# Side-chain swaps in a minibinder for a bacterial thiol peroxidase

The surface this binder covers on its target, a bacterial thiol peroxidase, is mostly loop, with a mix of charged, polar and small side chains. The 88-residue minibinder lays two helices across it. All structures and binding outcomes here are computed estimates, and none has been tested by experiment.

Target sequence: MTQQITLKGNATEVEGQLPSPGDRLPDFKLTGANLRDVALADFAGKRKIFNIFPSMDTPTCALSVKRFNAEVDALDNIALLQISADLPFAHSRFCTAEGLENGTTLSMMRDKRFGQDYGVLIANGPMAGLCARAVIVADEQGTVLHSELVPEIGQEPNYEDALAALKV

Starting binder: DARLELLRAQHKNAKNDLAQVLQLMVLRKAEAIEAYRNGTGGEREEVVRKYRAIMARAKRKQKRLEKRIRELKVKVAIQEREVRRRHQ

Backbone model:
């Protein structure tokens, strides 16, 4: 199953299907900043924001990472998951440079399974293998409350809709 | 009891979050000391400014979590008594 987005207006295919509101989150295994495996179970009992993007080294991704980091500072019992195909070293360098103190950075360093299972893996074109831009909000039990696959990779996600989903 | 289990999970998560905030404060202090040592003039002033801002945010979060932990402890105790009452 595939989804379609654009890169600077050019059609680009995304493998899989992004979870929809009401769905249960798929499991995952990603690589944390310390190079250890991190799984969905590590965030059990917390509300979850998945901020998924192609790379921290692009301006739009940087804006989304900083925006969500600031917005969750005043929230309790929340896991902010900043996810891309960047190596954990790039995640750490960016977070240190920007003084970011909230959230967990997670990398698709070892394989593409997360991108496939979460329906965010770019399948063709020059960005093939990176994550599309997406936001998922889920409750404490892992039920999806909000999801957005951003239709143009260069556009920011809808922050207000994502944050509003936490208030229910 | 599903409510009791949820409250206990929230209490545990809040305690873990507090531990992480306290650990982050320790780490940021060490980083600031090292950056201050290695900088000169305006670099040192910027290190101090950034460190103070980081600590102010961390202390506010610490206080919020401590209050939340106290409140959750009470909610857990109330719910434990309710579960006991239902089994009598």
């Amino acid at each position: 199953m595939t989804q379609q987005i654009t890169l600077k207006g050019n059609a680009t295919e995304v493998e899989g299907q992004l979870p929809s509101p009401g769905d249960r989150l798929p499991d995952f295994k990603l690589t944390g900043a310390n190079l250890r495996d991190v799984a969905l179970a590590d965030f059990a009992g917390k509300r979850k924001i998945f901020n998924i993007f192609p790379s921290m080294d692009t301006p739009t991704c940087a804006l989304s990472v900083k925006r969500f980091n600031a917005e969750v500072d005043a929230l309790d019992n929340i896991a902010l998951l900043q996810i891309s195909a960047d190596l954990p070293f790039a995640h750490s360098r960016f977070c240190t440079a920007e003084g970011l103190e909230n959230g967990t950075t997670l990398s698709m360093m070892r394989d593409k399974r997360f991108g496939q299972d979460y329906g965010v893996l770019i399948a063709n074109g020059p960005m093939a293998g990176l994550c599309a831009r997406a936001v998922i909000v889920a409750d404490e039990q892992g039920t999806v409350l909000h999801s957005e696959l951003v239709p143009e990779i260069g556009q920011e996600p809808n922050y207000e809709d994502a944050l509003a989903a936490l208030k229910v | 009891d599903a409510r009791l289990e949820l409250l206990r999970a929230q209490h545990k998560n809040a305690k873990n979050d507090l531990a992480q905030v306290l650990q982050l404060m320790v780490l940021r202090k060490a980083e600031a000391i090292e950056a201050y040592r290695n900088g000169t003039g305006g670099e040192r002033e910027e290190v101090v400014r950034k460190y103070r801002a980081i600590m102010a945010r961390a202390k506010r979060k610490q206080k919020r979590l401590e209050k939340r932990i106290r409140e959750l402890k009470v909610k857990v105790a109330i719910q434990e008594r309710e579960v006991r009452r239902r089994h009598q």

Helix 1 of the binder reaches the target's K46 and E101, while helix 2 runs past the target's D73, A74, D76, E101 and N102. Every swap is made in the binder, and each mutant is compared with the incumbent, the best design so far.

## R64Y

The binder's R64, on helix 2, forms a salt bridge with the target's D76, hydrogen-bonds to the backbone of D73 and lies against A74. Relative to the incumbent, is R64Y predicted to bind more tightly or more loosely?

More loosely. The model cannot place the mutant on the target with confidence, so its contacts are unknown. Tyrosine has no positive charge to offer D76, a plausible cause.

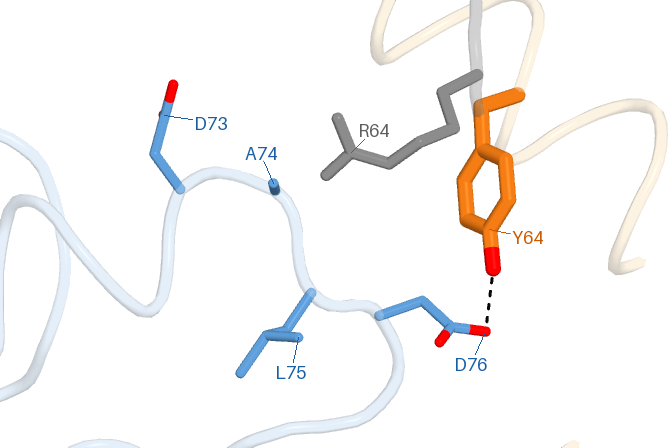
R64Y beside the target's D73, A74, L75 and D76, with the old side chain gray, the new one orange and target residues blue. The close-ups each come from a single predicted structure, whose polar contacts are dashed; the text follows the consensus of the predictions, so the two can differ.

## R64E

This swap reverses the charge of the same arginine, the partner of the target's D76. Does predicted binding survive R64E intact?

No, it weakens, and again no reliable bound arrangement emerges. Glutamate would probably repel D76, and it cannot donate a hydrogen bond to the target's backbone.

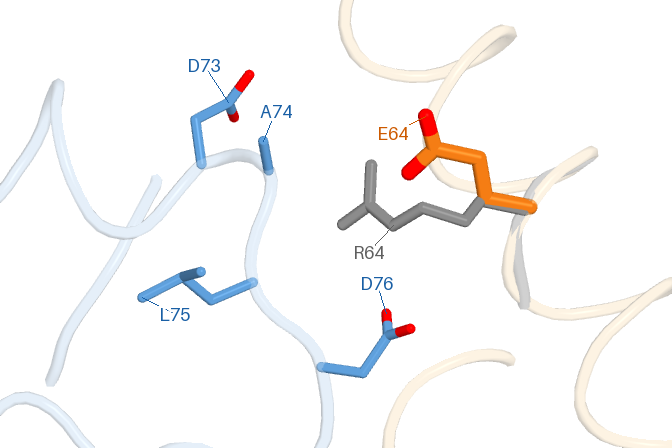
R64E, laid onto the earlier design's pose, with the target's D73, A74, L75 and D76.

## I54L

The binder's I54, on helix 2, rests against the target's E101. Would I54L be expected to hurt how the binder sticks?

No, it likely has no real effect. Leucine leans on E101 too, and these similarly sized hydrocarbons seem interchangeable here. The starting design remains the incumbent.

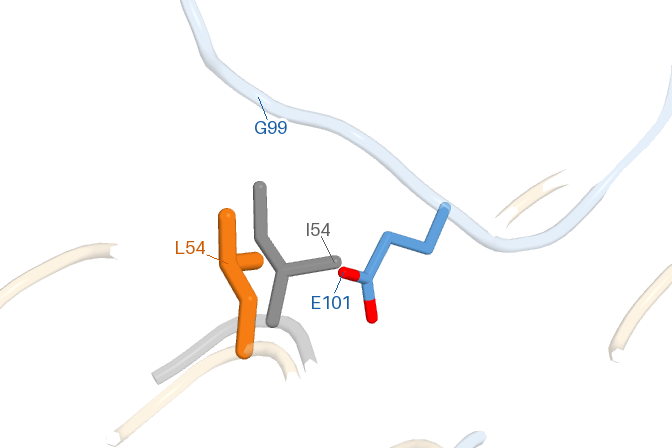
I54L near the target's G99 and E101.

## A9L

The binder's A9, on helix 1, makes no lasting contact with the target. Is A9L a tighter or a looser binder in the model?

Tighter, and it becomes the incumbent. Leucine reaches the target's A44 and G45, and the binder's K50 gains a hydrogen bond to the backbone of the target's T96. Alanine and glycine leave a loop's backbone accessible, so the longer nonpolar side chain probably covers surface that was out of reach.

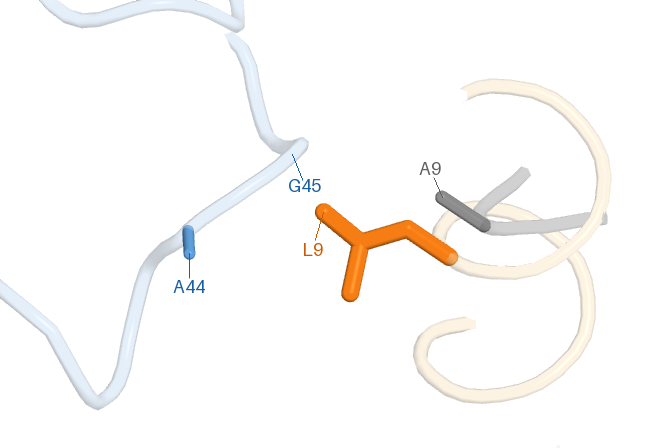
A9L with the target's A44 and G45.

## Q10M

The binder's Q10, on helix 1, only grazes the target's G45, N77 and E140. Does computed binding come through Q10M intact?

Yes, essentially unchanged, and the swap is not kept. Methionine just brushes G45 and N77. Elsewhere, the binder's R28 gains a salt bridge to the target's E101 and its R64 settles against D76, while its K50 loses the bond to T96. These shifts may offset one another.

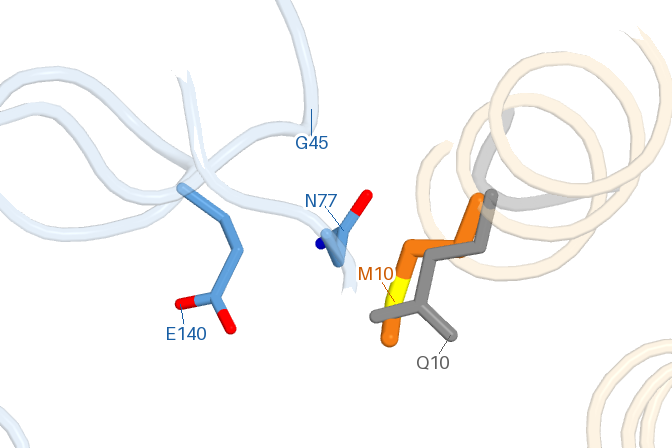
Q10M near the target's G45, N77 and E140.

## I54S

Here a small polar residue replaces the isoleucine lying against the target's E101. Would I54S hurt predicted binding?

No, it should help, and it joins A9L in the incumbent. Serine hydrogen-bonds to E101. The binder's R28 also forms a salt bridge with that glutamate, while its K50 lets go of the target's T96. A carboxylate probably prefers a hydroxyl neighbor to a hydrocarbon, which would also explain why leucine offers no gain.

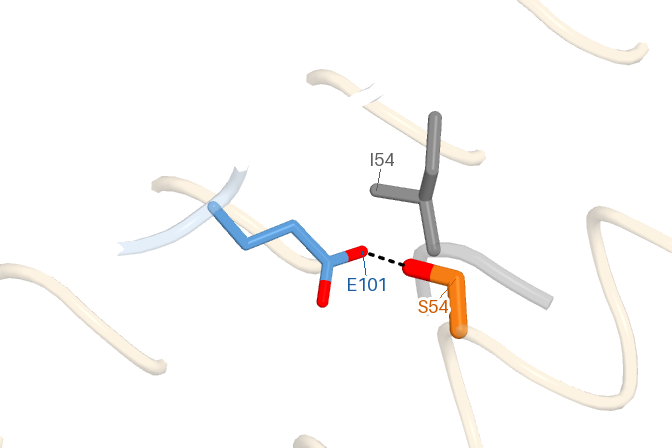
I54S beside the target's E101.

## Q20R

The binder's Q20, on helix 1, has no persistent partner on the target. Is Q20R predicted to be tighter or looser than the incumbent?

Neither; the two are about level, and Q20 stays. Arginine finds no regular partner either, so extra positive charge seems to add little unless it engages the target.

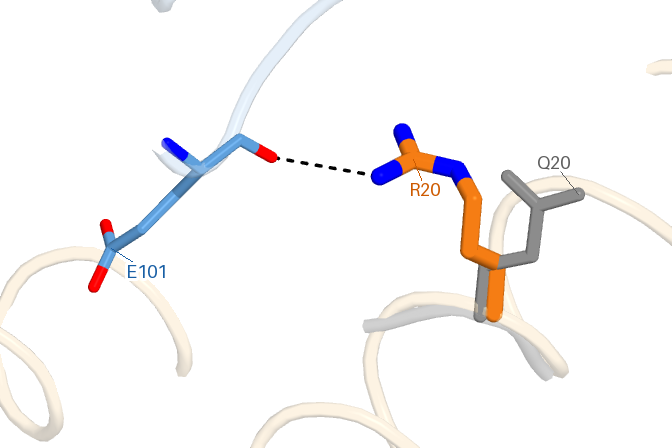
Q20R, shown with the target's E101.

## D17S

The binder's D17, on helix 1, forms a salt bridge with the target's K46. Does modeled binding survive D17S?

No, it weakens sharply. Serine, shorter and uncharged, loses hold of the target. The size of the drop suggests that the charge pair with K46 anchors this helix.

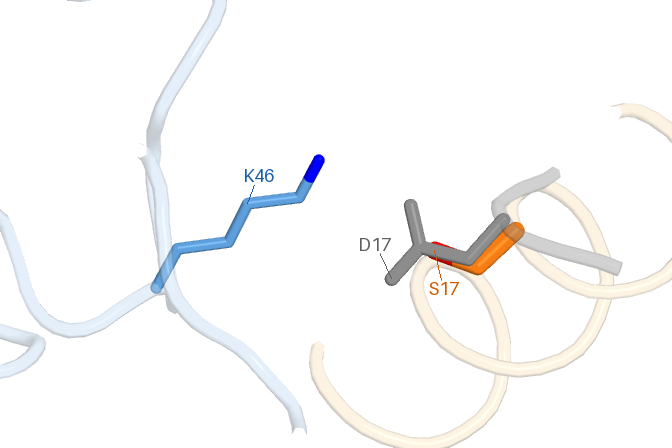
D17S with the target's K46.

## Q20K+E45R+S54A

The binder's Q20 and E45 make no regular contact with the target, while its S54 hydrogen-bonds to the target's E101. Would these swaps together hurt how it sticks?

Yes, they are predicted to hurt. K20 and R45 stay unengaged, and A54 hardly reaches E101. The missing hydroxyl is a reasonable suspect, but this mutant cannot separate it from the charge changes.

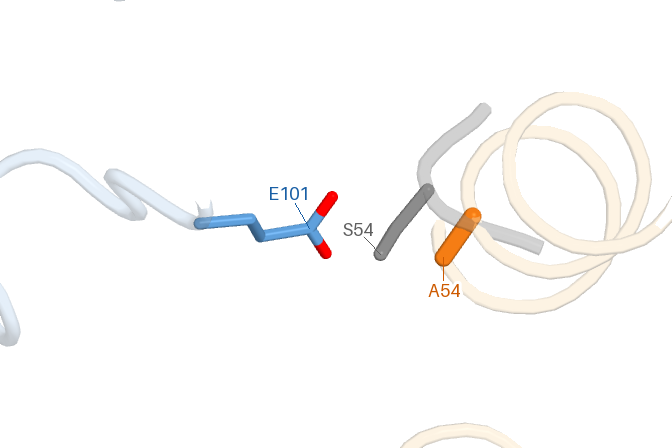
S54A, one of this mutant's swaps, beside the target's E101.

## S54L

This time the serine bonded to the target's E101 changes alone. Is S54L expected to bind more tightly or more loosely?

More loosely. Leucine touches E101 but cannot hydrogen-bond to it. This fits the earlier mutants: leucine and isoleucine behave alike here, and serine beats both, probably through its hydroxyl or its smaller size.

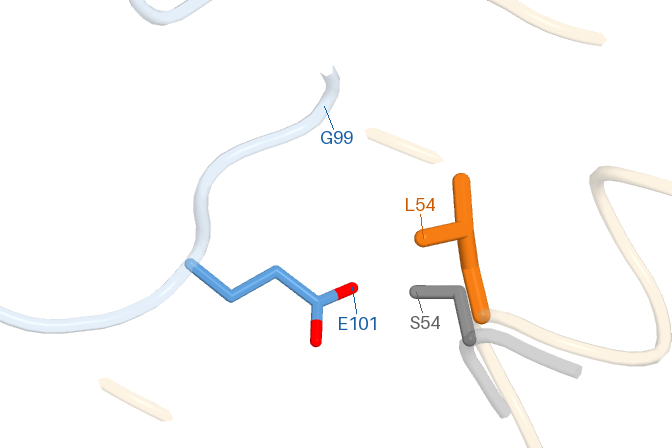
S54L near the target's G99 and E101.

## L9W

The binder's L9 sits against the target's A44 and G45. Does predicted binding come through L9W intact?

No, it falls steeply. Tryptophan still meets both residues, and the binder's L6 even gains contact with the target's E140, so the contacts do not explain the loss. The large, rigid ring may fit the loop less well than leucine does.

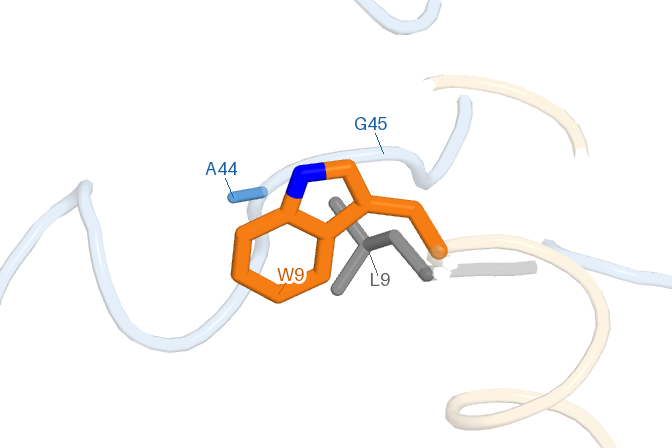
L9W with the target's A44 and G45.

## N13Y+L24H+R28K

All three positions are on helix 1. The binder's N13 hydrogen-bonds to the backbone of the target's A44 and lies along K46. Its L24 touches the target's E101, and its R28 pairs with E101 while bonding to the backbone of L100. Would the swaps hurt binding in the model?

Yes, badly, and the mutant's position on the target becomes uncertain. Tyrosine may crowd the A44 loop, histidine changes the surface offered to E101, and lysine makes fewer hydrogen bonds than arginine can. No single swap can be blamed.

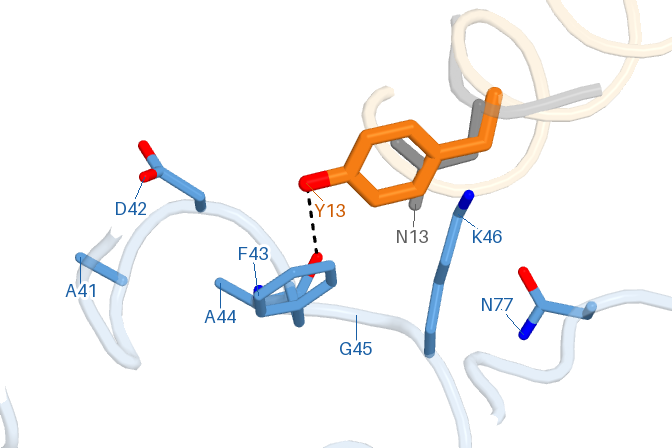
N13Y, one of this mutant's swaps, with the target's A41 through K46 and N77.

## Q10M+A58K+R68Y

The binder's Q10 skims the target's G45, N77 and E140. On helix 2, its A58 has no lasting contact, and its R68 lies against the target's D76 and N77. Is the combination predicted to be tighter or looser?

Tighter, and all three swaps enter the incumbent. M10 now nestles against N77, K58 forms a salt bridge with the target's E101, and Y68 covers D76 and N77. The binder's S54 loses its hydrogen bond to E101. The new charge pair and closer fit around N77 may both contribute, but this mutant cannot divide the credit.

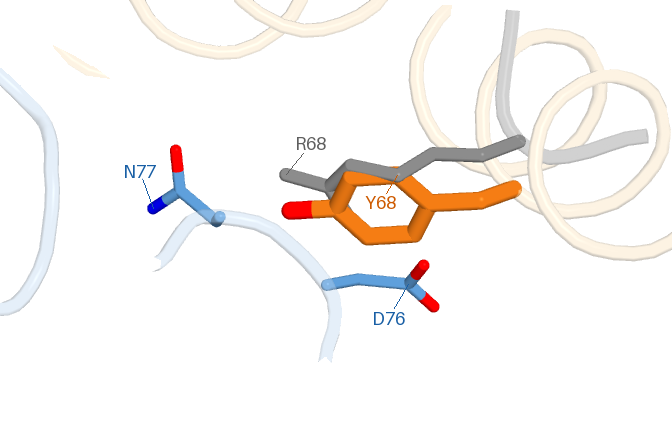
R68Y, one of this mutant's swaps, with the target's D76 and N77.

## L9Q+K58R+Y68R

The binder's L9 covers the target's A44 and G45, its K58 pairs with E101, and its Y68 lies over D76 and N77. Does computed binding survive these swaps intact?

No, it weakens. R58 forms salt bridges with both D73 and E101 of the target, but Q9 keeps only A44 and R68 only D76. Elsewhere in the binder, M10 leaves N77, R64 loses a hydrogen bond to the target's L75 backbone, R28 trades its E101 salt bridge for a bond to the L100 backbone, and S54 regains E101. Lost surface contact may outweigh the gains, though no swap is isolated.

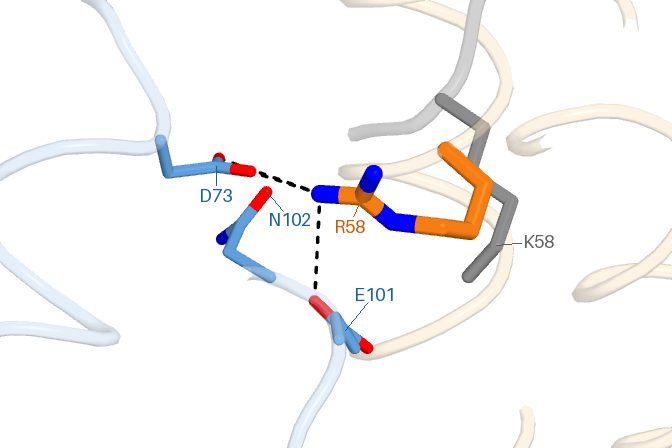
K58R, one of this mutant's swaps, with the target's D73, E101 and N102.

## R64E

In the current incumbent, R64 hydrogen-bonds to the backbone of the target's D73 and L75, touches A74 and pairs with D76. Would R64E hurt predicted binding in this setting?

Yes, severely. Glutamate holds no stable contact. The binder's K61 gives up the target's D73 and N102 for the L75 backbone, and its M10 leaves N77. A negative charge beside this acidic stretch seems to unsettle the neighboring contacts too.

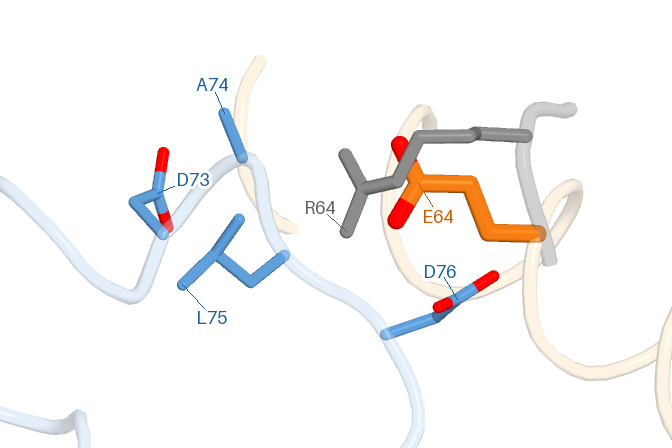
R64E with the target's D73, A74, L75 and D76.

## M10Q

The binder's M10 rests against the target's N77. Is restoring glutamine expected to give a tighter or a looser binder?

Looser. Glutamine makes only glancing contact with the target's G45, N77 and E140. Methionine therefore helps in this design, although it made little difference earlier. Its value probably depends on settling against N77, which it does only in the later setting.

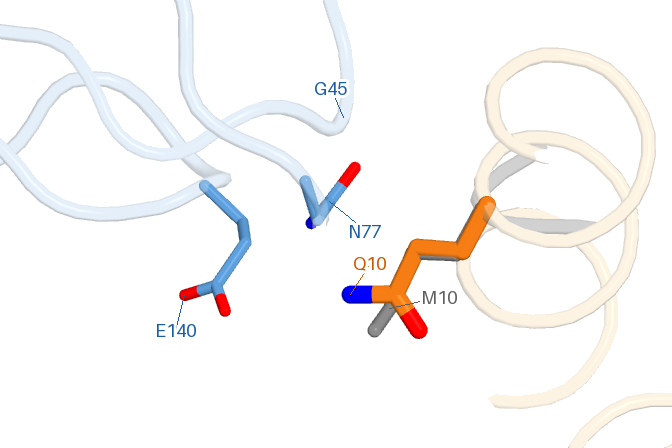
M10Q near the target's G45, N77 and E140.

## L9F

This swap puts phenylalanine in place of the leucine covering the target's A44 and G45. Does modeled binding survive L9F intact?

No, it weakens. Phenylalanine keeps A44 but loses G45, while the binder's L6 picks up the target's E140, as it does with tryptophan. Both rings may nudge helix 1 into a less favorable position.

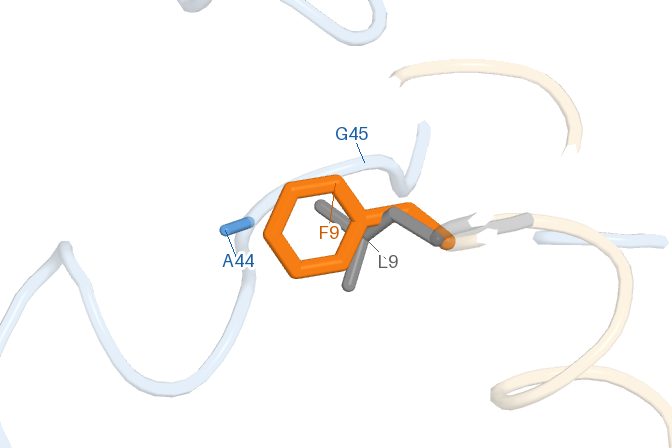
L9F with the target's A44 and G45.

## What the target wants

The best design carries A9L+Q10M+I54S+A58K+R68Y. It is predicted to bind far better than the start, and its interface is modeled with confidence.

Final binder: DARLELLRLMHKNAKNDLAQVLQLMVLRKAEAIEAYRNGTGGEREEVVRKYRASMARKKRKQKRLEKYIRELKVKVAIQEREVRRRHQ

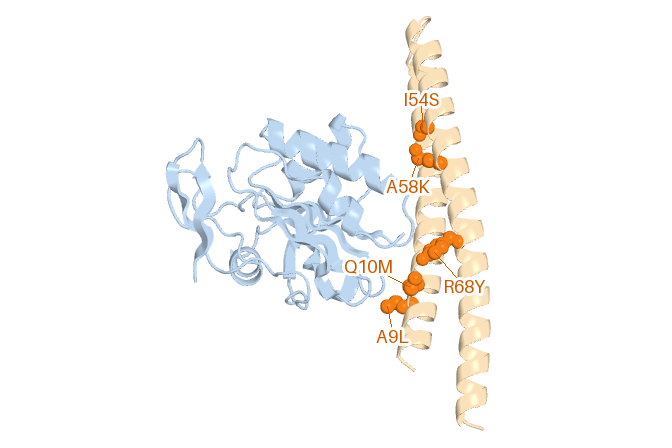
The whole final complex, with the target pale blue, the binder pale orange and side chains that differ from the start as orange spheres.

The predictions favor matched charges. The clearest cases are the binder's D17, facing the target's K46, and its R64, which serves both the target's D76 and the nearby backbone. The binder's R28 and K58 pair with the target's E101, and its K61 engages D73 and N102, though these positions are not tested singly. At binder position 54, beside E101, serine is preferred to leucine or isoleucine, even though its hydrogen bond is absent from the final model.

On the loops, the predictions favor medium-sized nonpolar side chains: leucine at binder position 9 over the target's A44 and G45, and methionine at 10 when it can reach N77. The binder's N13, L24 and Y68 complete the interface, with their individual worth unresolved.

The models argue against aromatic rings at binder position 9, removing the acid at 17, and tyrosine or glutamate at 64. Positive charge without a partner, as at position 20, brings no predicted gain.